The target is 3-dehydroquinate dehydratase from Actinomycetes.

Target sequence: MVLSGPNLNFLGRREPGLYGDVTLDQIGERVATEATRLGMTADFRQSNSESELVDAAQEAMSAFDAVIINPAGLSFTSIPLRDALAMLPVPVIEVHITNIMARPAEYLHHSHISPIATAVIMGAGAHGYELALQQAAHLAAEKH

Starting nanobody, numbered sequentially along the chain: EVQLVESGGGLVQAGGSLRLSCVASGIGANLNWMAWYRQPPGNERDWVATIFLEYTFYADSVKGRFTVSRDNAKNTLYLQMNSLEPEDTATYYCWDEFREIWGQGTLVTVSS

Predicted starting complex, target first:
């Protein structure tokens, strides 16, 4: 399961800058292609709602082998999302398009998700989603 | 297009107060994830404060002195600056995180 948090649906539709020009639909296509190459299927979702993301995370308890999440601003605010992800019996891979540790705003250095994530990938742009899929496939292979 | 216009800068003596305003305009304008940055003369732009939904975050250097707020009815972001120090002298910029848009800036000068 691949989850994208608030406002990521506007990727590539705003001024050129920190997040680049790749749209979320283009990321979804890259994810689908990479998942197929890895012998996996990807369920790609985006929501602006904390409760919808919590429900999606809970669905992954039994229906998915890994969760890849870019929580966006919820990284810094959402205890409910953190708790839902922390309950999962599968790998949780946190993705950020930018290197949030290199950003000047101090609050960006303290993600609630990172302490409970299996892995954190930041600063790889849109490619970070494909790197996260590769890690998910690697972890799945180790269990078998 | 969304545009951001700052106002309220000026000259103030140390210990004084100012309130900065940032008016957001255009189709799709909202204030859900907004920030204030400042650029002291000859230095890099530094983060000051952020408002995300009902949450606020502050740089350590301004905690207890500055307050970020917004009025959604007026599409206006505010920065209340109290107990100003000469080190607060900078051009202050409004930032929209979602749209990656800067305002033009407003100069604040704090004299001793």
């Amino acid at each position: 399961m691949v989850l994208s948090g608030p406002n990521l649906n506007f990727l590539g539709r705003r001024e050129p800058g920190l997040y680049g020009d790749v749209t979320l639909d283009q990321i979804g296509e890259r994810v689908a292609t990479e998942a197929t190459r890895l012998g996996m299927t990807a369920d790609f979702r985006q929501s602006n709602s904390e409760s919808e993301l919590v429900d999606a995370a809970q669905e992954a308890m039994s229906a998915f082998d890994a969760v890849i999440i870019n929580p966006a601003g919820l990284s810094f605010t959402s205890i409910p999302l953190r708790d839902a992800l922390a309950m999962l019996p599968v790998p949780v891979i946190e993705v950020h398009i930018t290197n949030i540790m290199a950003r000047p705003a101090e609050y960006l250095h303290h993600s609630h998700i990172s302490p409970i994530a299996t892995a954190v990938i930041m600063g790889a742009g849109a490619h970070g989603y494909e790197l996260a899929l590769q890690q998910a496939a690697h972890l799945a292979a180790e269990k078998h | 297009e969304v545009q951001l216009v700052e106002s309220g800068g000026g000259l103030v003596q140390a210990g004084g107060s100012l309130r900065l305003s940032c008016v957001a305009s255009g189709i799709g304008a909202n204030l859900n994830w907004m920030a204030w940055y400042r650029q002291p003369p000859g230095n890099e732009r530094d983060w000051v404060a952020t408002i995300f939904l009902e949450y606020t975050f502050y740089a350590d250097s301004v905690k207890g002195r500055f307050t970020v707020s917004r009025d959604n009815a007026k599409n206006t972001l505010y920065l209340q600056m109290n107990s100003l120090e000469p080190e607060d002298t900078a051009t202050y910029y409004c930032w929209d995180e979602f749209r990656e848009i800067w305002g033009q800036g407003t100069l604040v000068t704090v004299s001793s």

All structures and effects on binding described here are a model's predictions, presumably reasonable but not measured.

Next to the starting design, the Asn32Asp/Leu53Arg variant is predicted to bind far better. Neither original side chain makes steady contact with the target. Now Asp32 in CDR1 hydrogen-bonds to the target's Asn7, while Arg53 in CDR2 lies against Pro6 and hydrogen-bonds to the backbone of Asn48. The binder's Phe52 also reaches Pro6. The new polar anchors probably explain the gain, though their shares cannot be separated. This variant becomes the parent, the design on which further substitutions are made.

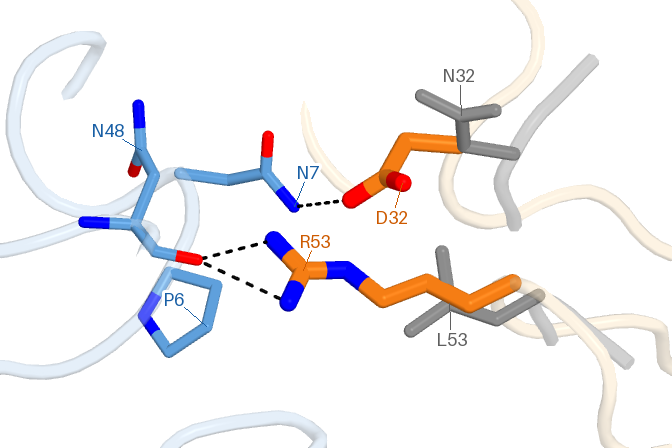
Asn32Asp/Leu53Arg beside Pro6, Asn7 and Asn48, with old side chains gray, new ones orange and target residues blue. In every panel, a dashed line is a polar contact in that particular model; a bond that most other predictions lack is treated as absent in the text.

The predicted affinity of Phe57Leu/Glu97Asp trails the parent's by a wide margin. In CDR2, Leu57 still touches the target's Tyr107 but loses Phe76 and Thr77. In CDR3, Asp97 keeps the salt bridge to Arg103 but gives up the hydrogen bond and packing with Tyr19. Both replacements seem to preserve the chemistry without the reach.

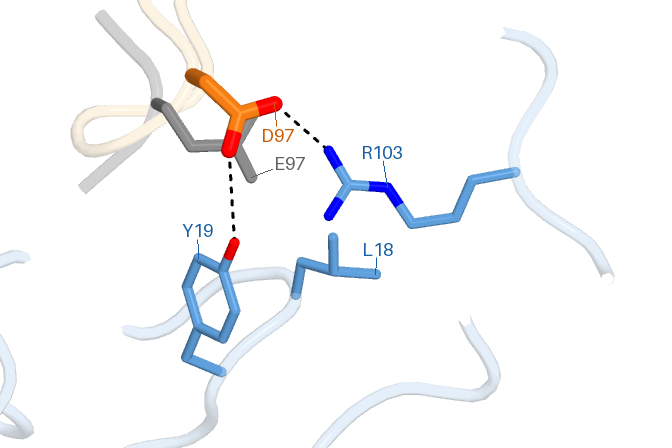
Glu97Asp with the target's Leu18, Tyr19 and Arg103.

For Trp33Tyr/Glu97Ile, the prediction is much weaker binding, with no reliable placement on the target. The parent's Trp33, in CDR1, rests on the target's Ala72, Gly73, Phe76 and Tyr107, and hydrogen-bonds to the last. Tyrosine offers a smaller ring system, and isoleucine cannot reproduce Glu97's polar bonds, so either could be responsible.

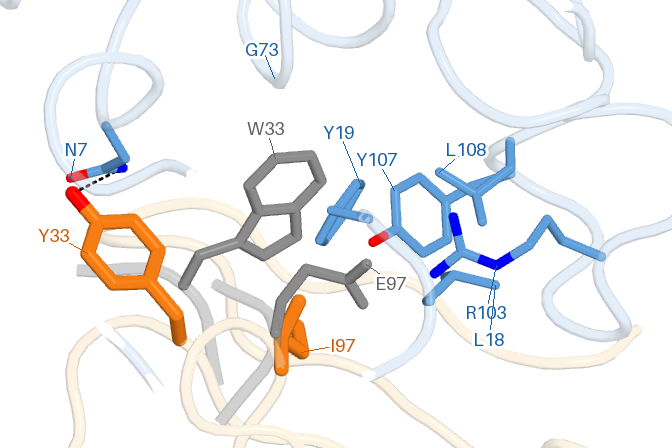
Trp33Tyr/Glu97Ile near the target's Asn7, Tyr19, Gly73, Arg103 and Tyr107.

In the Phe98Ile variant, the modelled bond with the target is stronger than in the parent. This CDR3 residue keeps its contact with the target's Asn7 and trades Leu8 for Phe10, while the binder's Trp33 loses its packing on Tyr107. A branched aliphatic side chain may fit this largely hydrophobic patch better than a flat ring. Ile98 is carried forward.

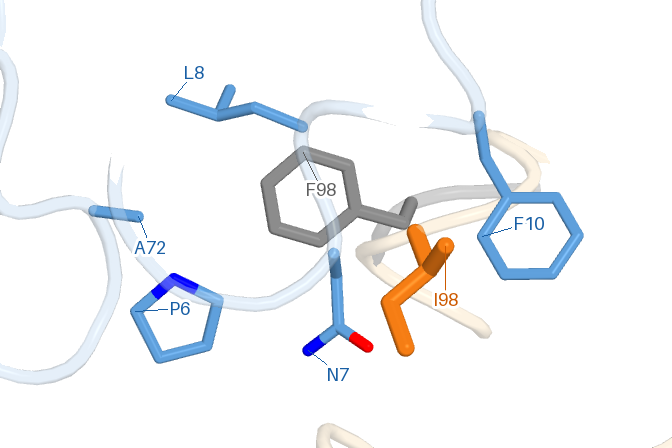
Phe98Ile with the target's Asn7, Leu8 and Phe10.

Once Arg53Thr/Ile98His is made, the predicted interaction is severely undermined. Thr53 reaches neither Pro6 nor Asn48 on the target, and the binder's Phe52 also leaves Pro6. The more polar His98 retains Asn7 but loses Phe10. Both losses plausibly contribute.

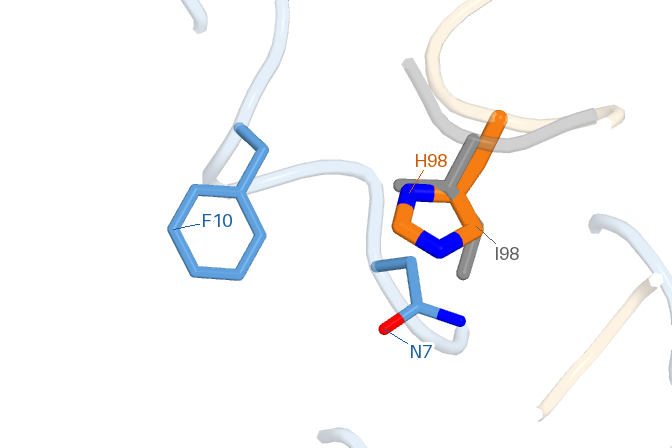
Ile98His with the target's Asn7 and Phe10.

Compared with the parent, Phe52Met/Phe57Glu is expected to bind far worse, and no trustworthy complex emerges. In the parent, Phe52 covers the target's Pro6, Gly73, Leu74 and Thr77, and Phe57 covers Phe76, Thr77 and Tyr107. A flexible chain and a charged group are probably poor replacements for rings on this mostly nonpolar surface.

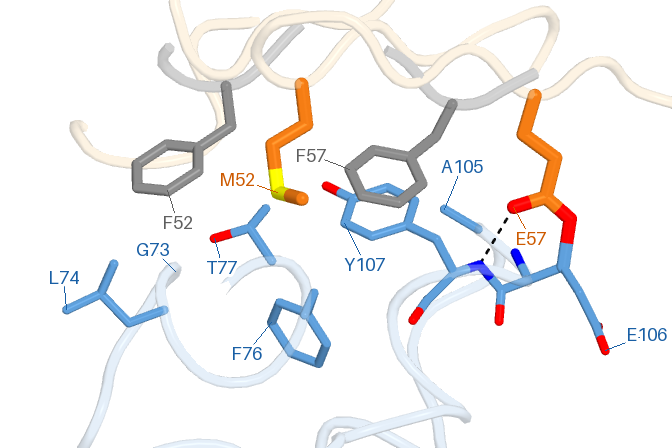
Phe52Met/Phe57Glu near the target's Gly73, Leu74, Phe76, Thr77 and Tyr107.

The computed affinity of Thr50Ser/Glu100Ser exceeds the parent's. Ser50 in CDR2 sits against the target's Tyr107, as threonine did. In CDR3, Ser100 gives up glutamate's packing along Gly17, Leu18 and Tyr19 and its hydrogen bonds to the backbone there, and only grazes that loop. These local changes do not explain the gain. The smaller side chains may let the binder settle differently: Asp32 gains packing on Asn7, framework Trp47 on Pro104 and Ile98 on Leu8, although Phe57 leaves Phe76. Both serines join the parent.

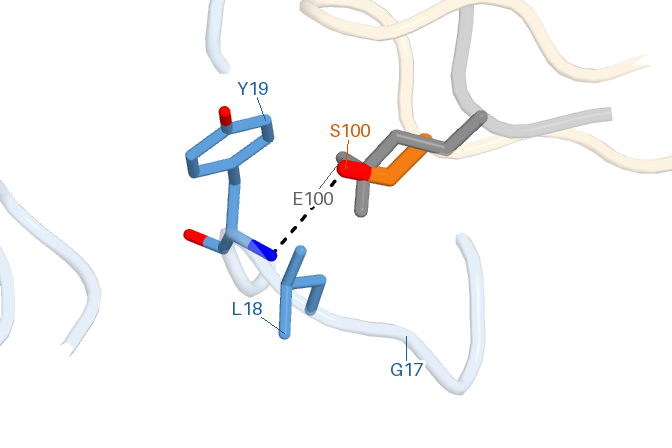
Glu100Ser beside the target's Gly17, Leu18 and Tyr19.

Asp32Thr/Ser50Arg comes out far below the parent in predicted binding, without a dependable docking arrangement. Threonine may be unable to keep Asp32's hydrogen bond to the target's Asn7, and arginine is probably too large for the space beside Tyr107.

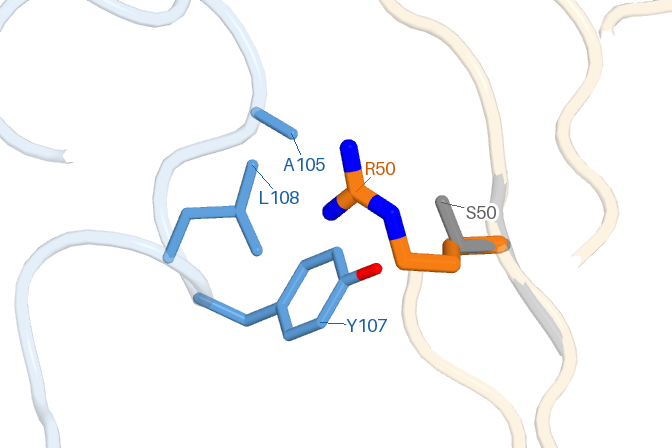
Ser50Arg, laid onto the parent's pose, with the target's Ala105, Tyr107 and Leu108.

With Ser50Tyr/Phe52Asn, the modelled association is much weaker than the parent's, and the binder's position is uncertain. This variant adds bulk beside the target's Tyr107 while removing the ring that covers Gly73 and Leu74. Crowding, lost packing or both could be at work.

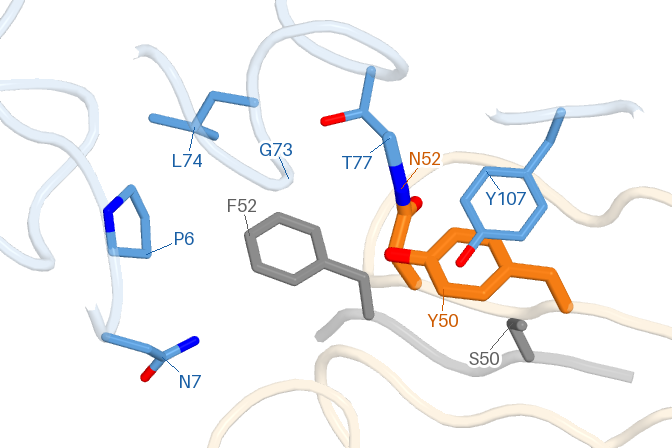
Ser50Tyr/Phe52Asn near the target's Pro6, Gly73, Leu74, Thr77 and Tyr107.

Making Asp32Tyr/Glu97Tyr sharply weakens the predicted interaction and leaves no convincing binding mode. The parent's carboxylates engage the target's Asn7, Tyr19 and Arg103. Tyrosine can form hydrogen bonds, but it is bulkier and lacks the charge for a salt bridge, which may account for the result.

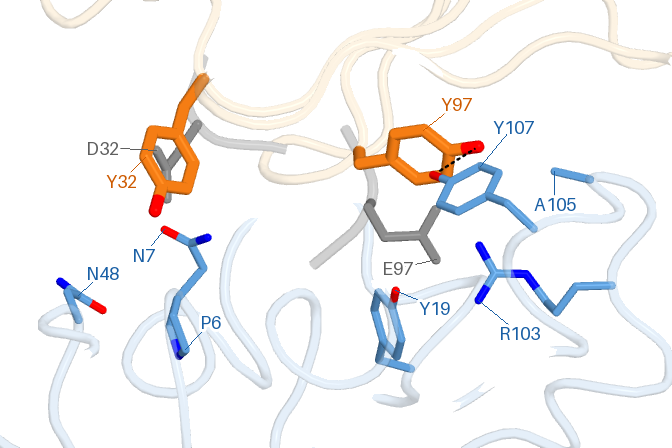
Asp32Tyr/Glu97Tyr near the target's Asn7, Tyr19 and Arg103.

Relative to the parent, Phe52Tyr/Phe57Leu is predicted to bind far worse, again without a reliable placement. The added hydroxyl at position 52 may have no room against the target's Pro6, Gly73 and Leu74. However, Leu57 also appeared in an earlier, much weaker variant, so the hydroxyl cannot be singled out.

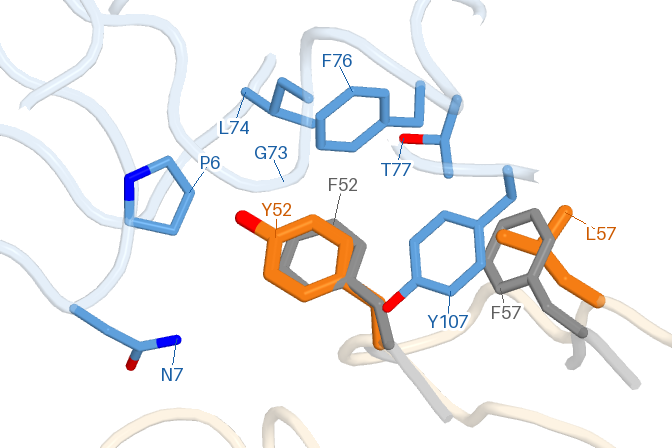
Phe52Tyr/Phe57Leu near the target's Pro6, Gly73, Leu74, Thr77 and Tyr107.

The expected affinity of Phe52Asn alone falls far short of the parent's. Asn52 only brushes the target's Thr77, losing Pro6, Gly73 and Leu74. The binder shifts, and its Trp33 moves off Ala72 and Phe76 onto Thr77 and Tyr107. This single substitution suggests that the Phe52 ring both supplies packing and holds its neighbors in register.

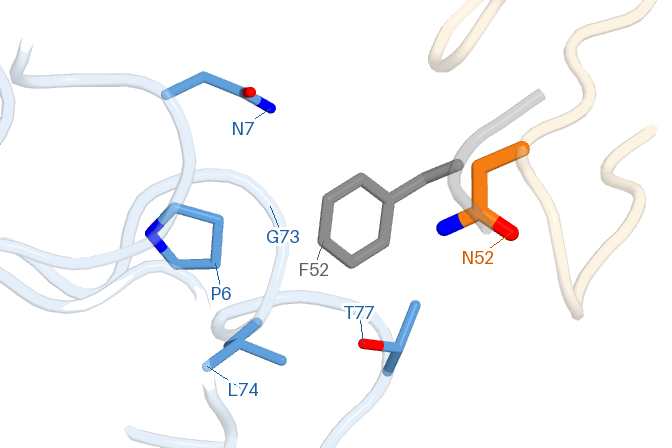
Phe52Asn with the target's Pro6, Gly73, Leu74 and Thr77.

For Ser50Asn, the calculation gives worse binding than the parent. Asn50 stays against the target's Tyr107 and even adds a hydrogen bond to it, but the binder's Ile98 loses Leu8 and its Arg99 loses Phe10. A larger residue here seems to disturb packing elsewhere, at a cost the new bond does not repay.

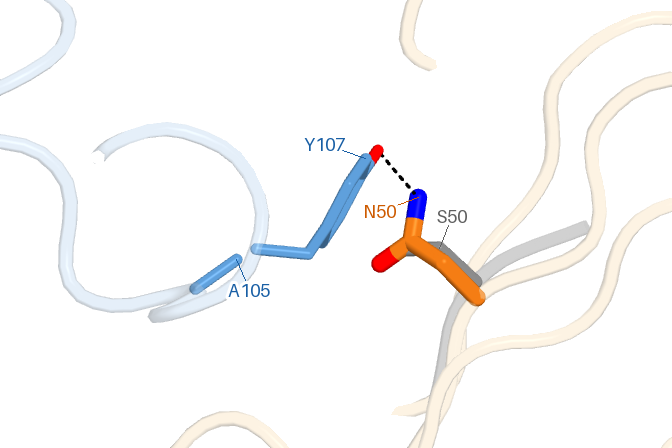
Ser50Asn with the target's Ala105 and Tyr107.

In Asp32Glu/Arg53Leu, the predicted hold on the target is weaker than in the parent. Glu32 keeps the charge but loses the hydrogen bond to the target's Asn7, scarcely touching it, which suggests that length matters. Leu53, the starting residue, loses Pro6 and Asn48. Both anchors go together, so their separate worth remains unknown.

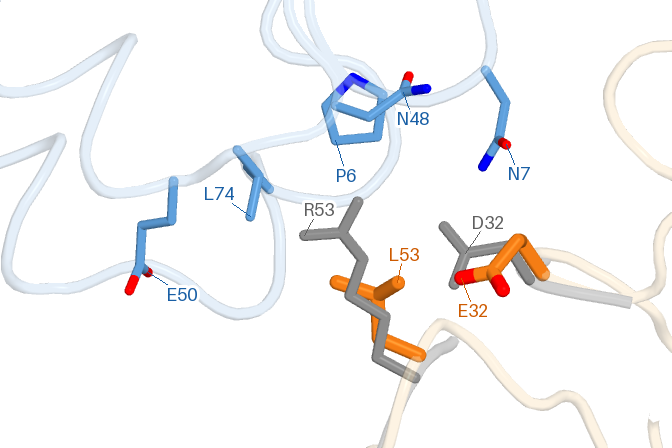
Asp32Glu/Arg53Leu near the target's Pro6, Asn7 and Asn48.

Once Trp33Phe is introduced, the modelled interaction is greatly weakened. Phenylalanine lacks the indole NH that can hydrogen-bond to the target's Tyr107, and it leaves Ala72, Gly73 and Phe76 for Asn7. As the binder shifts, its Asp32 loses Asn7 and its Phe52 loses Pro6. Aromatic character alone is apparently not enough here.

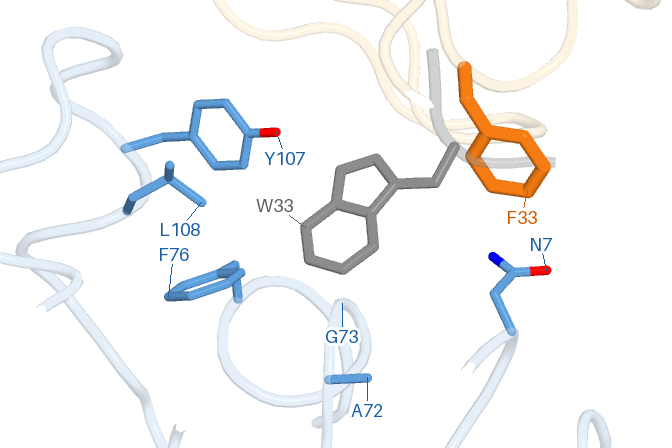
Trp33Phe with the target's Asn7, Ala72, Gly73, Phe76 and Tyr107.

Next to the parent, Ile101Asn is predicted to bind about equally well. Ile101 in CDR3 only skims the target's Glu15, and Asn101 makes no lasting contact, so there is probably little to lose at this edge. The parent keeps isoleucine.

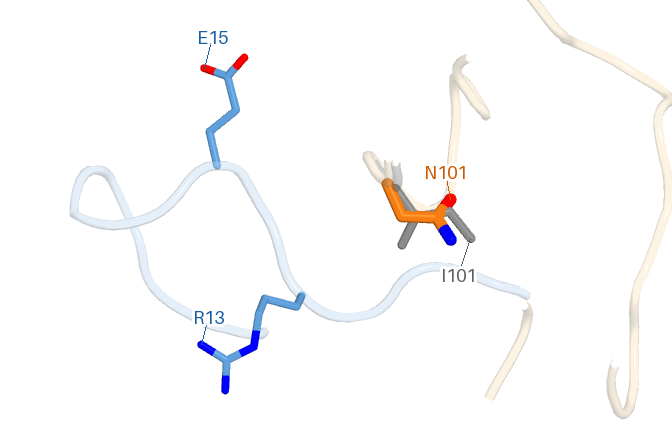
Ile101Asn near the target's Arg13 and Glu15.

The computed affinity of Ser50Phe/Ser100Asn lies far below the parent's, and the binder finds no well-defined position. Ser100 has only glancing contact with the target's Glu15, Leu18 and Tyr19. Crowding of Tyr107 by Phe50 is the likelier cause, in line with the other enlargements there, though Asn100 is not tested alone.

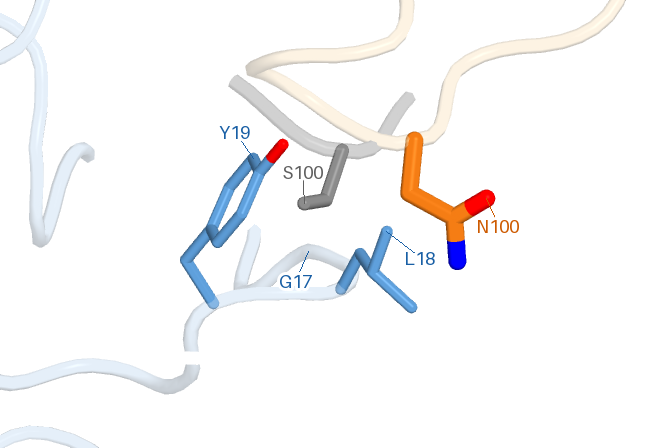
Ser100Asn beside the target's Gly17, Leu18 and Tyr19.

The best design overall carries Asn32Asp/Thr50Ser/Leu53Arg/Phe98Ile/Glu100Ser. It has a confidently modelled interface and is predicted to bind far better than the starting nanobody.

Final sequence: EVQLVESGGGLVQAGGSLRLSCVASGIGANLDWMAWYRQPPGNERDWVASIFREYTFYADSVKGRFTVSRDNAKNTLYLQMNSLEPEDTATYYCWDEIRSIWGQGTLVTVSS

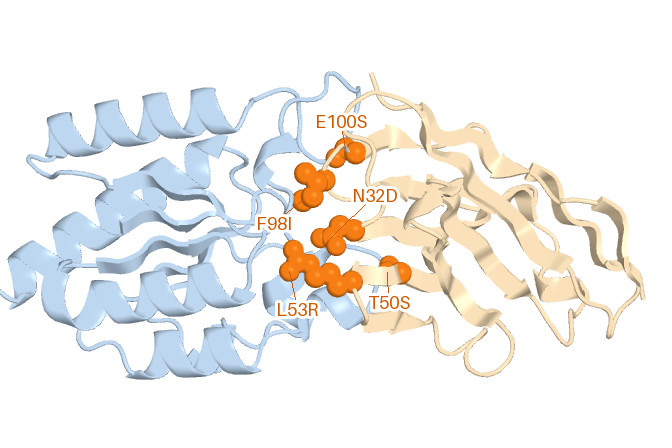
The final complex, with the target pale blue, the binder pale orange and the side chains that differ from the start shown as orange spheres.

For this target, the predictions favor an aromatic core over the surface from Ala72 to Thr77 and neighboring Tyr107. The binder's Trp33 and Phe52 have the clearest support, since replacing either alone shifts the binder and greatly lowers predicted affinity. Tyr55 and Phe57 extend this core, and framework Tyr37 and Trp47 cover the target's Pro104, although of these only Phe57 is varied, and never alone. Position 50 is best kept small, as serine or threonine, and the branched, hydrophobic Ile98 suits the target's Leu8, Phe10 and Leu11.

Around the core, the predictions favor polar side chains of the right length: Asp32 for the target's Asn7, Arg53 for Pro6 and the Asn48 backbone, and Glu97 for Tyr19 and Arg103. The evidence for each comes from paired substitutions. Serine suffices at the binder's position 100, and position 101 tolerates asparagine. The changes to avoid are shrinking the core rings, adding bulk at position 50, and assuming that an equal charge or an extra hydrogen bond will make up for a poorer fit.